# Fitting a helical minibinder to a YcgL domain

A binder at this site must cover nonpolar side chains on a group of β-strands while accommodating the charged and polar groups around them. Burying carbon is generally favorable, but a polar group stripped of water needs a new partner. The target is the YcgL domain-containing protein HKN58_04085 from Gammaproteobacteria, and the binder has 88 residues.

Target sequence: MNAFKTPVSCSVYRSPRRDFTYLYVPADTDFDDLPKALLDAFGTPEFVLSVELTAERELAQEDARTVLQNIAAQGYHLQMPPGEDQGDLL

Starting binder: SEEEEIFEVMYEILKGFSKEEREKIKKIAEEMLEKGENISFYKFIYKVAKEVGPSSRSQKLYGVARFFPGKNDEESLKEFLKLLKKLQ

Every structure and outcome here reflects a computer model's view of the interface, not a laboratory measurement. Each trial mutates the best design so far, called the reference, and its mutations are dropped unless the variant becomes the new reference.

## Trial 1: F67W

Binder Phe67, on helix 4, rests against target Tyr24, Leu49, Val51 and Leu59. The F67W variant is predicted to engage the target less strongly than the reference does. Tryptophan additionally reaches target Val12, Leu53 and Arg57, but binder Val64 loses target Leu49. The larger ring may disturb neighboring packing, so more contact need not mean a better fit.

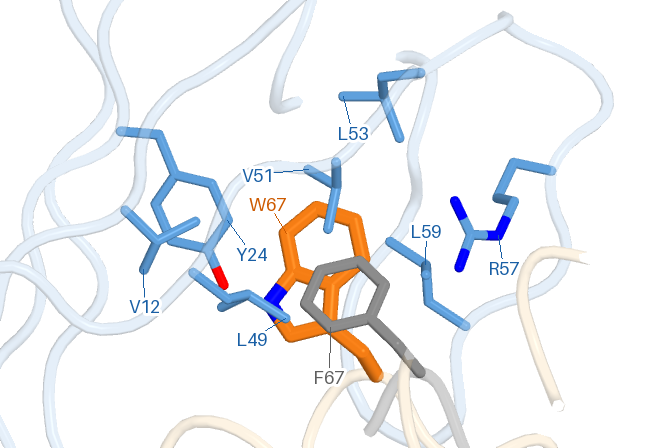
F67W, with the old side chain in gray, the new in orange, and target residues including Tyr24, Leu49 and Val51 in blue. In every panel, a dashed line is a polar contact in that particular model; the text counts only contacts that most of the models share.

## Trial 2: K60F

Binder Lys60, on helix 4, only grazes target Arg14, Glu46, Phe47 and Val48. Placed in the reference, K60F is highly unfavorable to predicted binding. No reliable bound arrangement emerges. Perhaps a rigid ring fits poorly where a flexible, positive side chain lies near a glutamate.

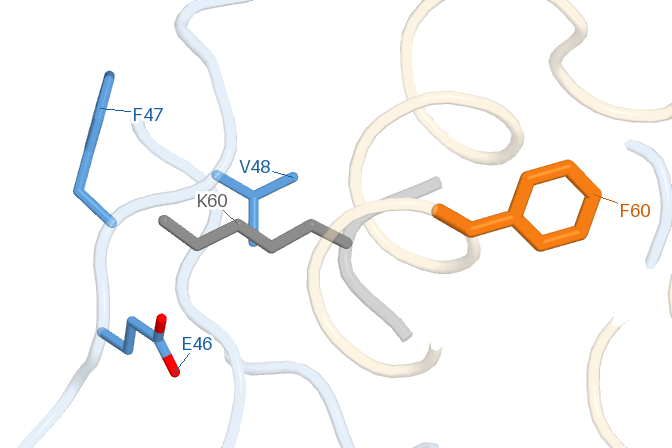
K60F, laid onto the reference pose, beside target Glu46, Phe47 and Val48.

## Trial 3: Y46F, A49L and S56G

Binder Tyr46 and Ala49, on helix 3, touch target Phe20, while Ser56 on binder helix 4 brushes target Arg14 and Glu46. Here is the prediction for this variant: it binds far worse. Its placement is uncertain. A lost hydroxyl, added bulk or a helix loosened by glycine could each contribute.

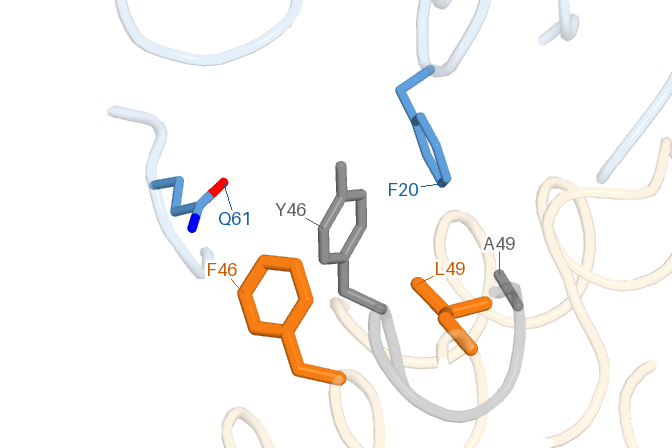
A49L and Y46F with target Phe20 and Gln61.

## Trial 4: Q59N

Binder Gln59, on helix 4, hydrogen-bonds to target Arg14, Asp19 and the Phe20 backbone, and its own backbone bonds to target Tyr22. Q59N is expected to leave the binder less potent than the reference. Asparagine loses the bond to Arg14, although the backbone of binder Gly63 gains one to Tyr22. The shorter amide probably lacks the necessary reach.

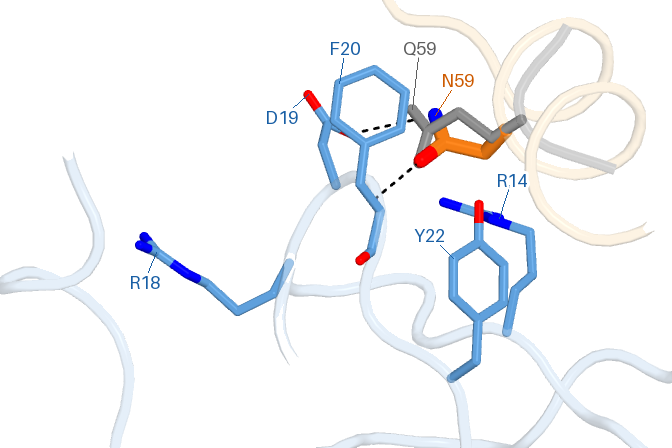
Q59N among target Arg14, Asp19, Phe20 and Tyr22.

## Trial 5: E2W, Y46M and Q59I

Binder Glu2, on helix 1, forms a salt bridge with target Arg57. Binder Tyr46 meets target Phe20, and binder Gln59 bonds to target Arg14 and Asp19. These mutations render the modelled binder far less potent, with no dependable pose. Isoleucine cannot make glutamine's side-chain hydrogen bonds, one plausible cause among several.

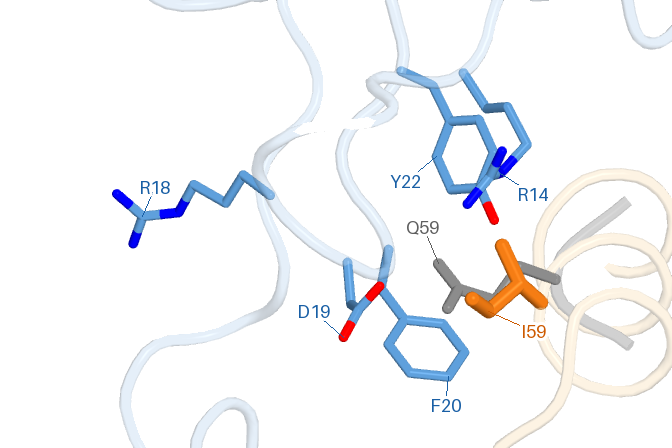
Q59I with target Arg14, Asp19, Phe20 and Tyr22.

## Trial 6: A49L

The methyl group of binder Ala49 lies against target Phe20. The A49L variant engages the target less strongly than the reference in the prediction. Leucine still touches the same ring, so the contacts offer no explanation, though crowding is possible.

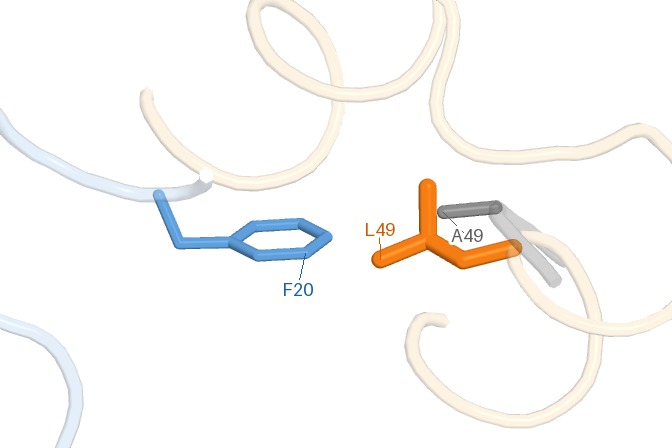
A49L next to target Phe20.

## Trial 7: E2K, Y42Q and R66Q

Binder Glu2 pairs with target Arg57, and Tyr42 on binder helix 3 skims target Gln61. Binder Arg66, on helix 4, hydrogen-bonds to target Tyr24 and Gln79 and forms a salt bridge with target Glu62. Together, these mutations are favorable to predicted binding, and the variant becomes the reference.

Binder Lys2 now touches target Glu52, while binder Gln42 and Gln66 meet target Ala60, with Gln66 keeping arginine's hydrogen-bond partners. Binder Tyr46, Lys60 and Tyr62 gain contacts with target Pro82, Val48 and Gln61, respectively. The smaller glutamines may let the helices settle closer, but no single mutation can be credited.

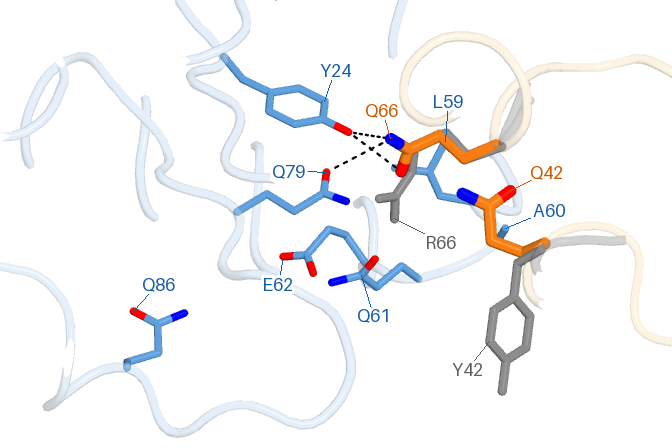
R66Q and Y42Q with target Tyr24, Ala60, Gln61, Glu62 and Gln79.

## Trial 8: Y46M, Q59W and K60Y

Binder Tyr46 touches target Phe20 and Pro82, binder Gln59 links target Arg14 and Asp19, and binder Lys60 bonds to the backbone of target Phe47. The computed verdict is that this variant binds far worse. No convincing complex forms, possibly because bulky rings displace neighboring hydrogen-bonding groups.

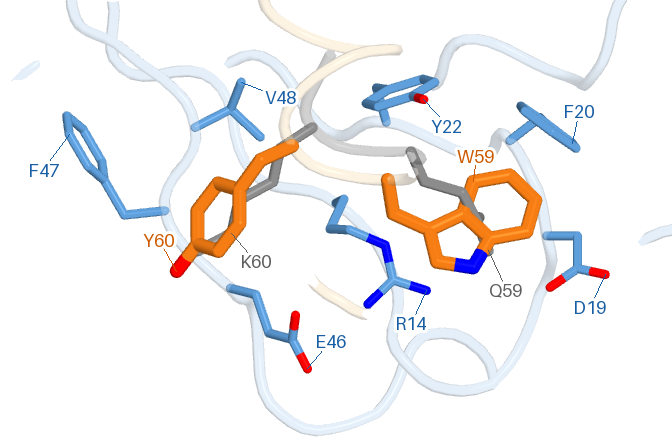
Q59W and K60Y, laid onto the reference pose, near target Arg14, Asp19, Phe20 and Phe47.

## Trial 9: Q42L

Binder Gln42 sits against target Ala60. Relative to the reference, Q42L is expected to leave the binder about equally potent, so glutamine stays. Leucine touches target Ala60 and Gln61, and the tie suggests that the amide is not essential here.

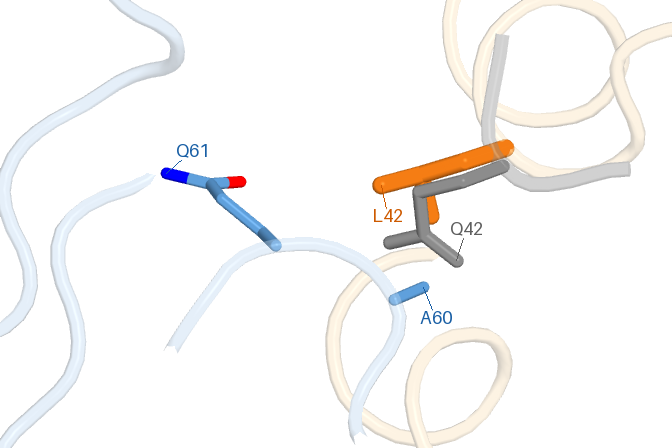
Q42L beside target Ala60 and Gln61.

## Trial 10: K2E

Binder Lys2 leans on target Glu52. K2E renders the modelled binder neither clearly more nor less potent, and lysine stays. Glutamate recovers the salt bridge to target Arg57 and bonds to the Glu52 backbone, but binder Lys60 loses target Phe47 and Val48. Gains and losses may cancel.

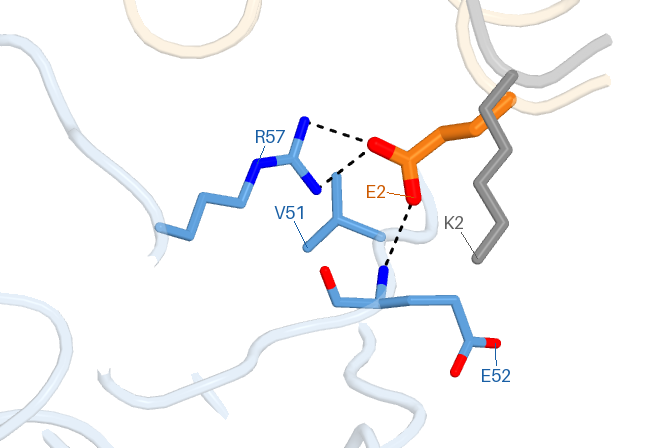
K2E with target Val51, Glu52 and Arg57.

## Trial 11: Q59Y

The amide of binder Gln59 connects target Arg14, Asp19 and the Phe20 backbone. The Q59Y variant is computed to engage the target less strongly than the reference. Tyrosine keeps the packing and the bond to Asp19, but not the bonds to Arg14 or Phe20. As with asparagine, an incomplete polar network seems responsible.

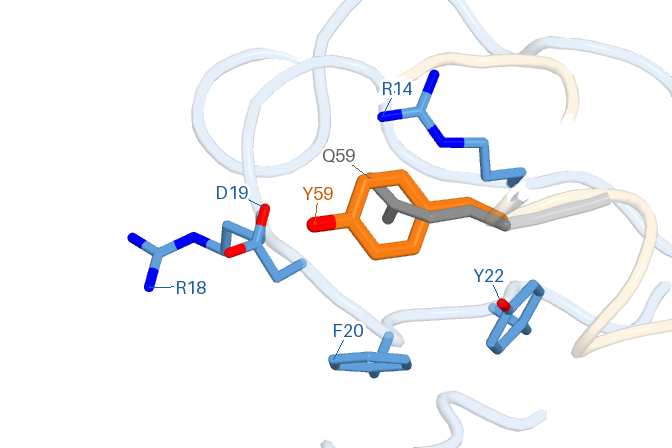
Q59Y among target Arg14, Asp19, Phe20 and Tyr22.

## Trial 12: A49G

Binder Ala49 contacts target Phe20. In the reference, A49G is unfavorable to predicted binding. Glycine hardly reaches the ring, and binder Lys2 now lies near the like charge of target Arg57. Since leucine also does worse, alanine may offer the best fit of these sizes while supporting the helix.

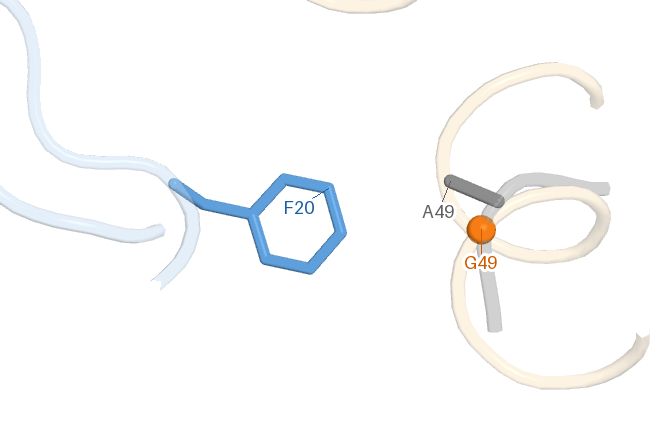
A49G beside target Phe20.

## Trial 13: Y62N, Q66G and F67Y

On binder helix 4, Tyr62 covers target Phe20, Tyr22 and Pro82. Binder Gln66 bonds to target Tyr24 and Gln79, and binder Phe67 fills the patch around target Leu49. Here the prediction is much weaker binding.

Binder Asn62 touches Phe20 and bonds to Tyr22, binder Gly66 loses glutamine's hydrogen bonds, and binder Tyr67 bonds to Tyr24 but leaves target Val12. The new bonds apparently cannot repay the combined losses.

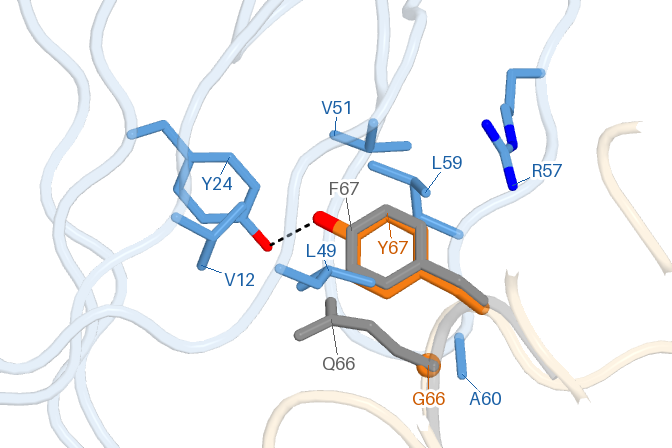
F67Y and Q66G with target Tyr24, Leu49, Leu59 and Ala60.

## Trial 14: Y62L

Besides covering target Phe20, Tyr22 and Pro82, binder Tyr62 hydrogen-bonds to target Gln61. Y62L is expected to make the binder less potent than the reference. Leucine retains only Phe20 and Tyr22, suggesting that tyrosine's length and hydroxyl help it span this surface.

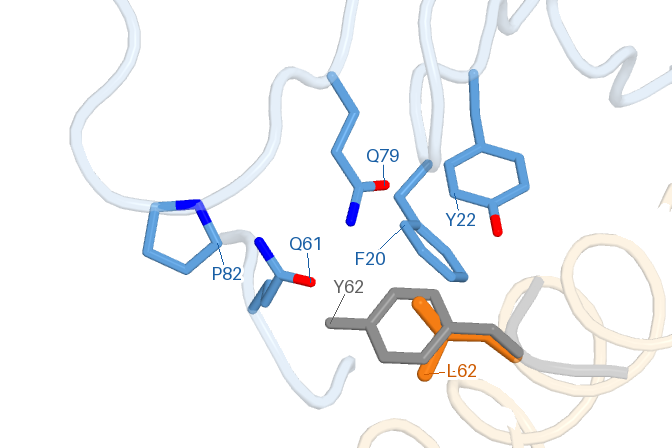
Y62L with target Phe20, Tyr22, Gln61 and Pro82.

## Trial 15: K2E, F68V and D73S

Binder Lys2 touches target Glu52, whereas binder Phe68, in a loop, and Asp73, on helix 5, have no consistent target partner. These mutations render the modelled binder more potent, and all enter the reference.

Binder Glu2 meets target Arg57, while binder Val68 and Ser73 still lack steady contacts. Binder Lys43 gains target Leu90, but binder Ser56, Gln59 and Val64 lose a bond to target Glu46, packing against target Arg14 and contact with target Leu49, respectively. These changes do not explain the gain. K2E alone is about neutral, so the other mutations may act indirectly or in combination with it.

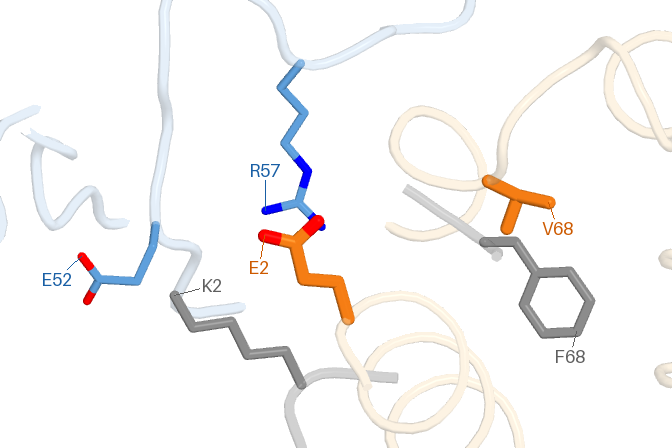
K2E and F68V, shown with target Glu52 and Arg57.

## Trial 16: K43M

Binder Lys43, on helix 3, touches Leu90 at the target's C-terminus. The K43M variant is predicted to engage the target more strongly than the reference, and replaces it. Methionine makes no lasting target contact. However, binder Pro54 gains target Phe20, binder Ser56 bonds again to target Glu46, and binder Gln59 packs again against target Arg14. The benefit may come from how the binder seats itself.

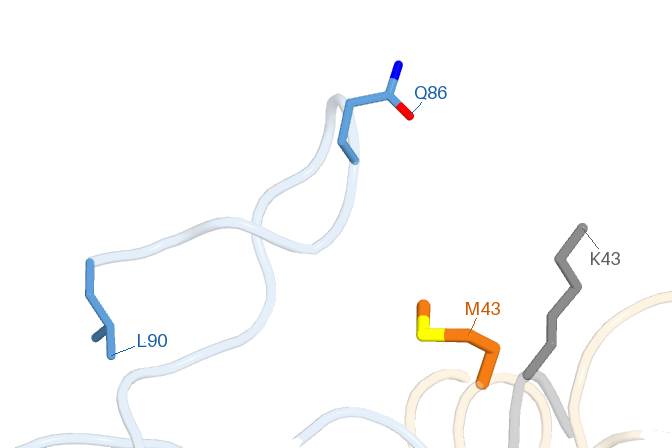
K43M with target Gln86 and Leu90.

## Trial 17: Y62I, G63S and F67R

Binder Tyr62 spans target Phe20, Tyr22 and Pro82, its neighbor Gly63 just reaches Tyr22, and binder Phe67 lies among target Val12, Tyr24, Leu49, Val51 and Leu59. This combination is highly unfavorable to predicted binding. No trustworthy pose results. Burying arginine's charge in a nonpolar patch is a likely cost, though not an isolated one.

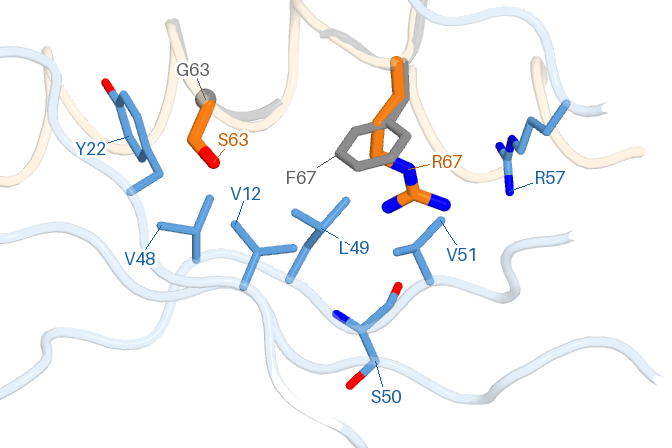
F67R and G63S, laid onto the reference pose, near target Val12, Tyr22, Leu49 and Val51.

## Trial 18: Y46W, Q59Y and F67L

Binder Tyr46 and Gln59 both adjoin target Phe20, and binder Phe67 occupies the patch around target Leu49. The computed result for this variant is far weaker binding. Its position on the target is unresolved. Q59Y is already unfavorable alone, and reshaping the other packing residues probably compounds the loss.

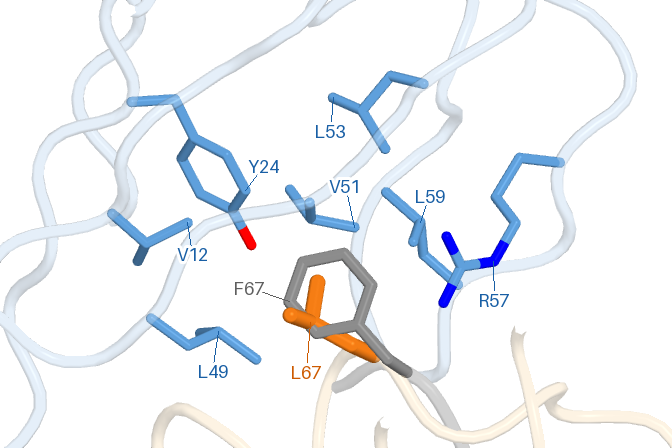
F67L with target Val12, Tyr24, Leu49, Val51 and Leu59.

## Trial 19: V9F, Q59R and G63L

Binder Val9, on helix 1, brushes target Val48 and Leu49. Binder Gln59 bonds to target Arg14 and Asp19, and binder Gly63 grazes target Tyr22. These mutations are expected to leave the binder far less potent than the reference. Without a reliable complex, repulsion from Arg14 and crowding by the larger side chains remain conjectures.

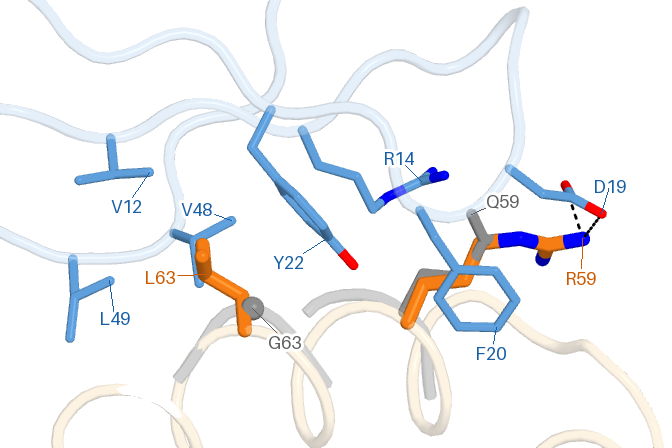
Q59R and G63L with target Arg14, Asp19, Tyr22 and Leu49.

## The resulting design

The best design is the trial 16 variant, which differs from the start by Y42Q, K43M, R66Q, F68V and D73S. It is predicted to bind far better than the starting binder, with a confidently modelled interface.

Final binder: SEEEEIFEVMYEILKGFSKEEREKIKKIAEEMLEKGENISFQMFIYKVAKEVGPSSRSQKLYGVAQFVPGKNSEESLKEFLKLLKKLQ

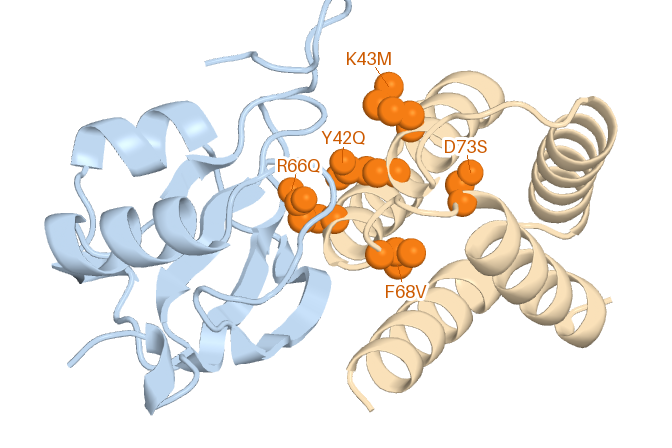
The final complex, with the target in pale blue, the binder in pale orange and side chains that differ from the start as orange spheres.

## What this target wants from a binder

The predictions favor an interface centered on binder helix 4. Position 59 prefers glutamine, whose amide reaches target Arg14, Asp19 and the Phe20 backbone. Position 62 prefers tyrosine to leucine, and position 67 prefers phenylalanine to tryptophan in the patch around target Leu49 and Val51. Binder Lys60 bonds to the backbone of target Phe47, and a phenylalanine in its place is very costly. In the final model, binder Gln66 bonds to target Gln79 and the backbone of target Ala60 through Glu62, though its contribution is never tested alone.

Binder helix 3 helps cover target Phe20 with Tyr46 and a small Ala49, and methionine is favored over lysine at position 43. Binder positions 2 and 42 are more tolerant, accepting glutamate or lysine and glutamine or leucine, respectively.

The predictions argue against trading a fitted hydrogen-bond network for bulk, enlarging side chains that already pack well, or assuming that a residue with little direct contact can be changed freely.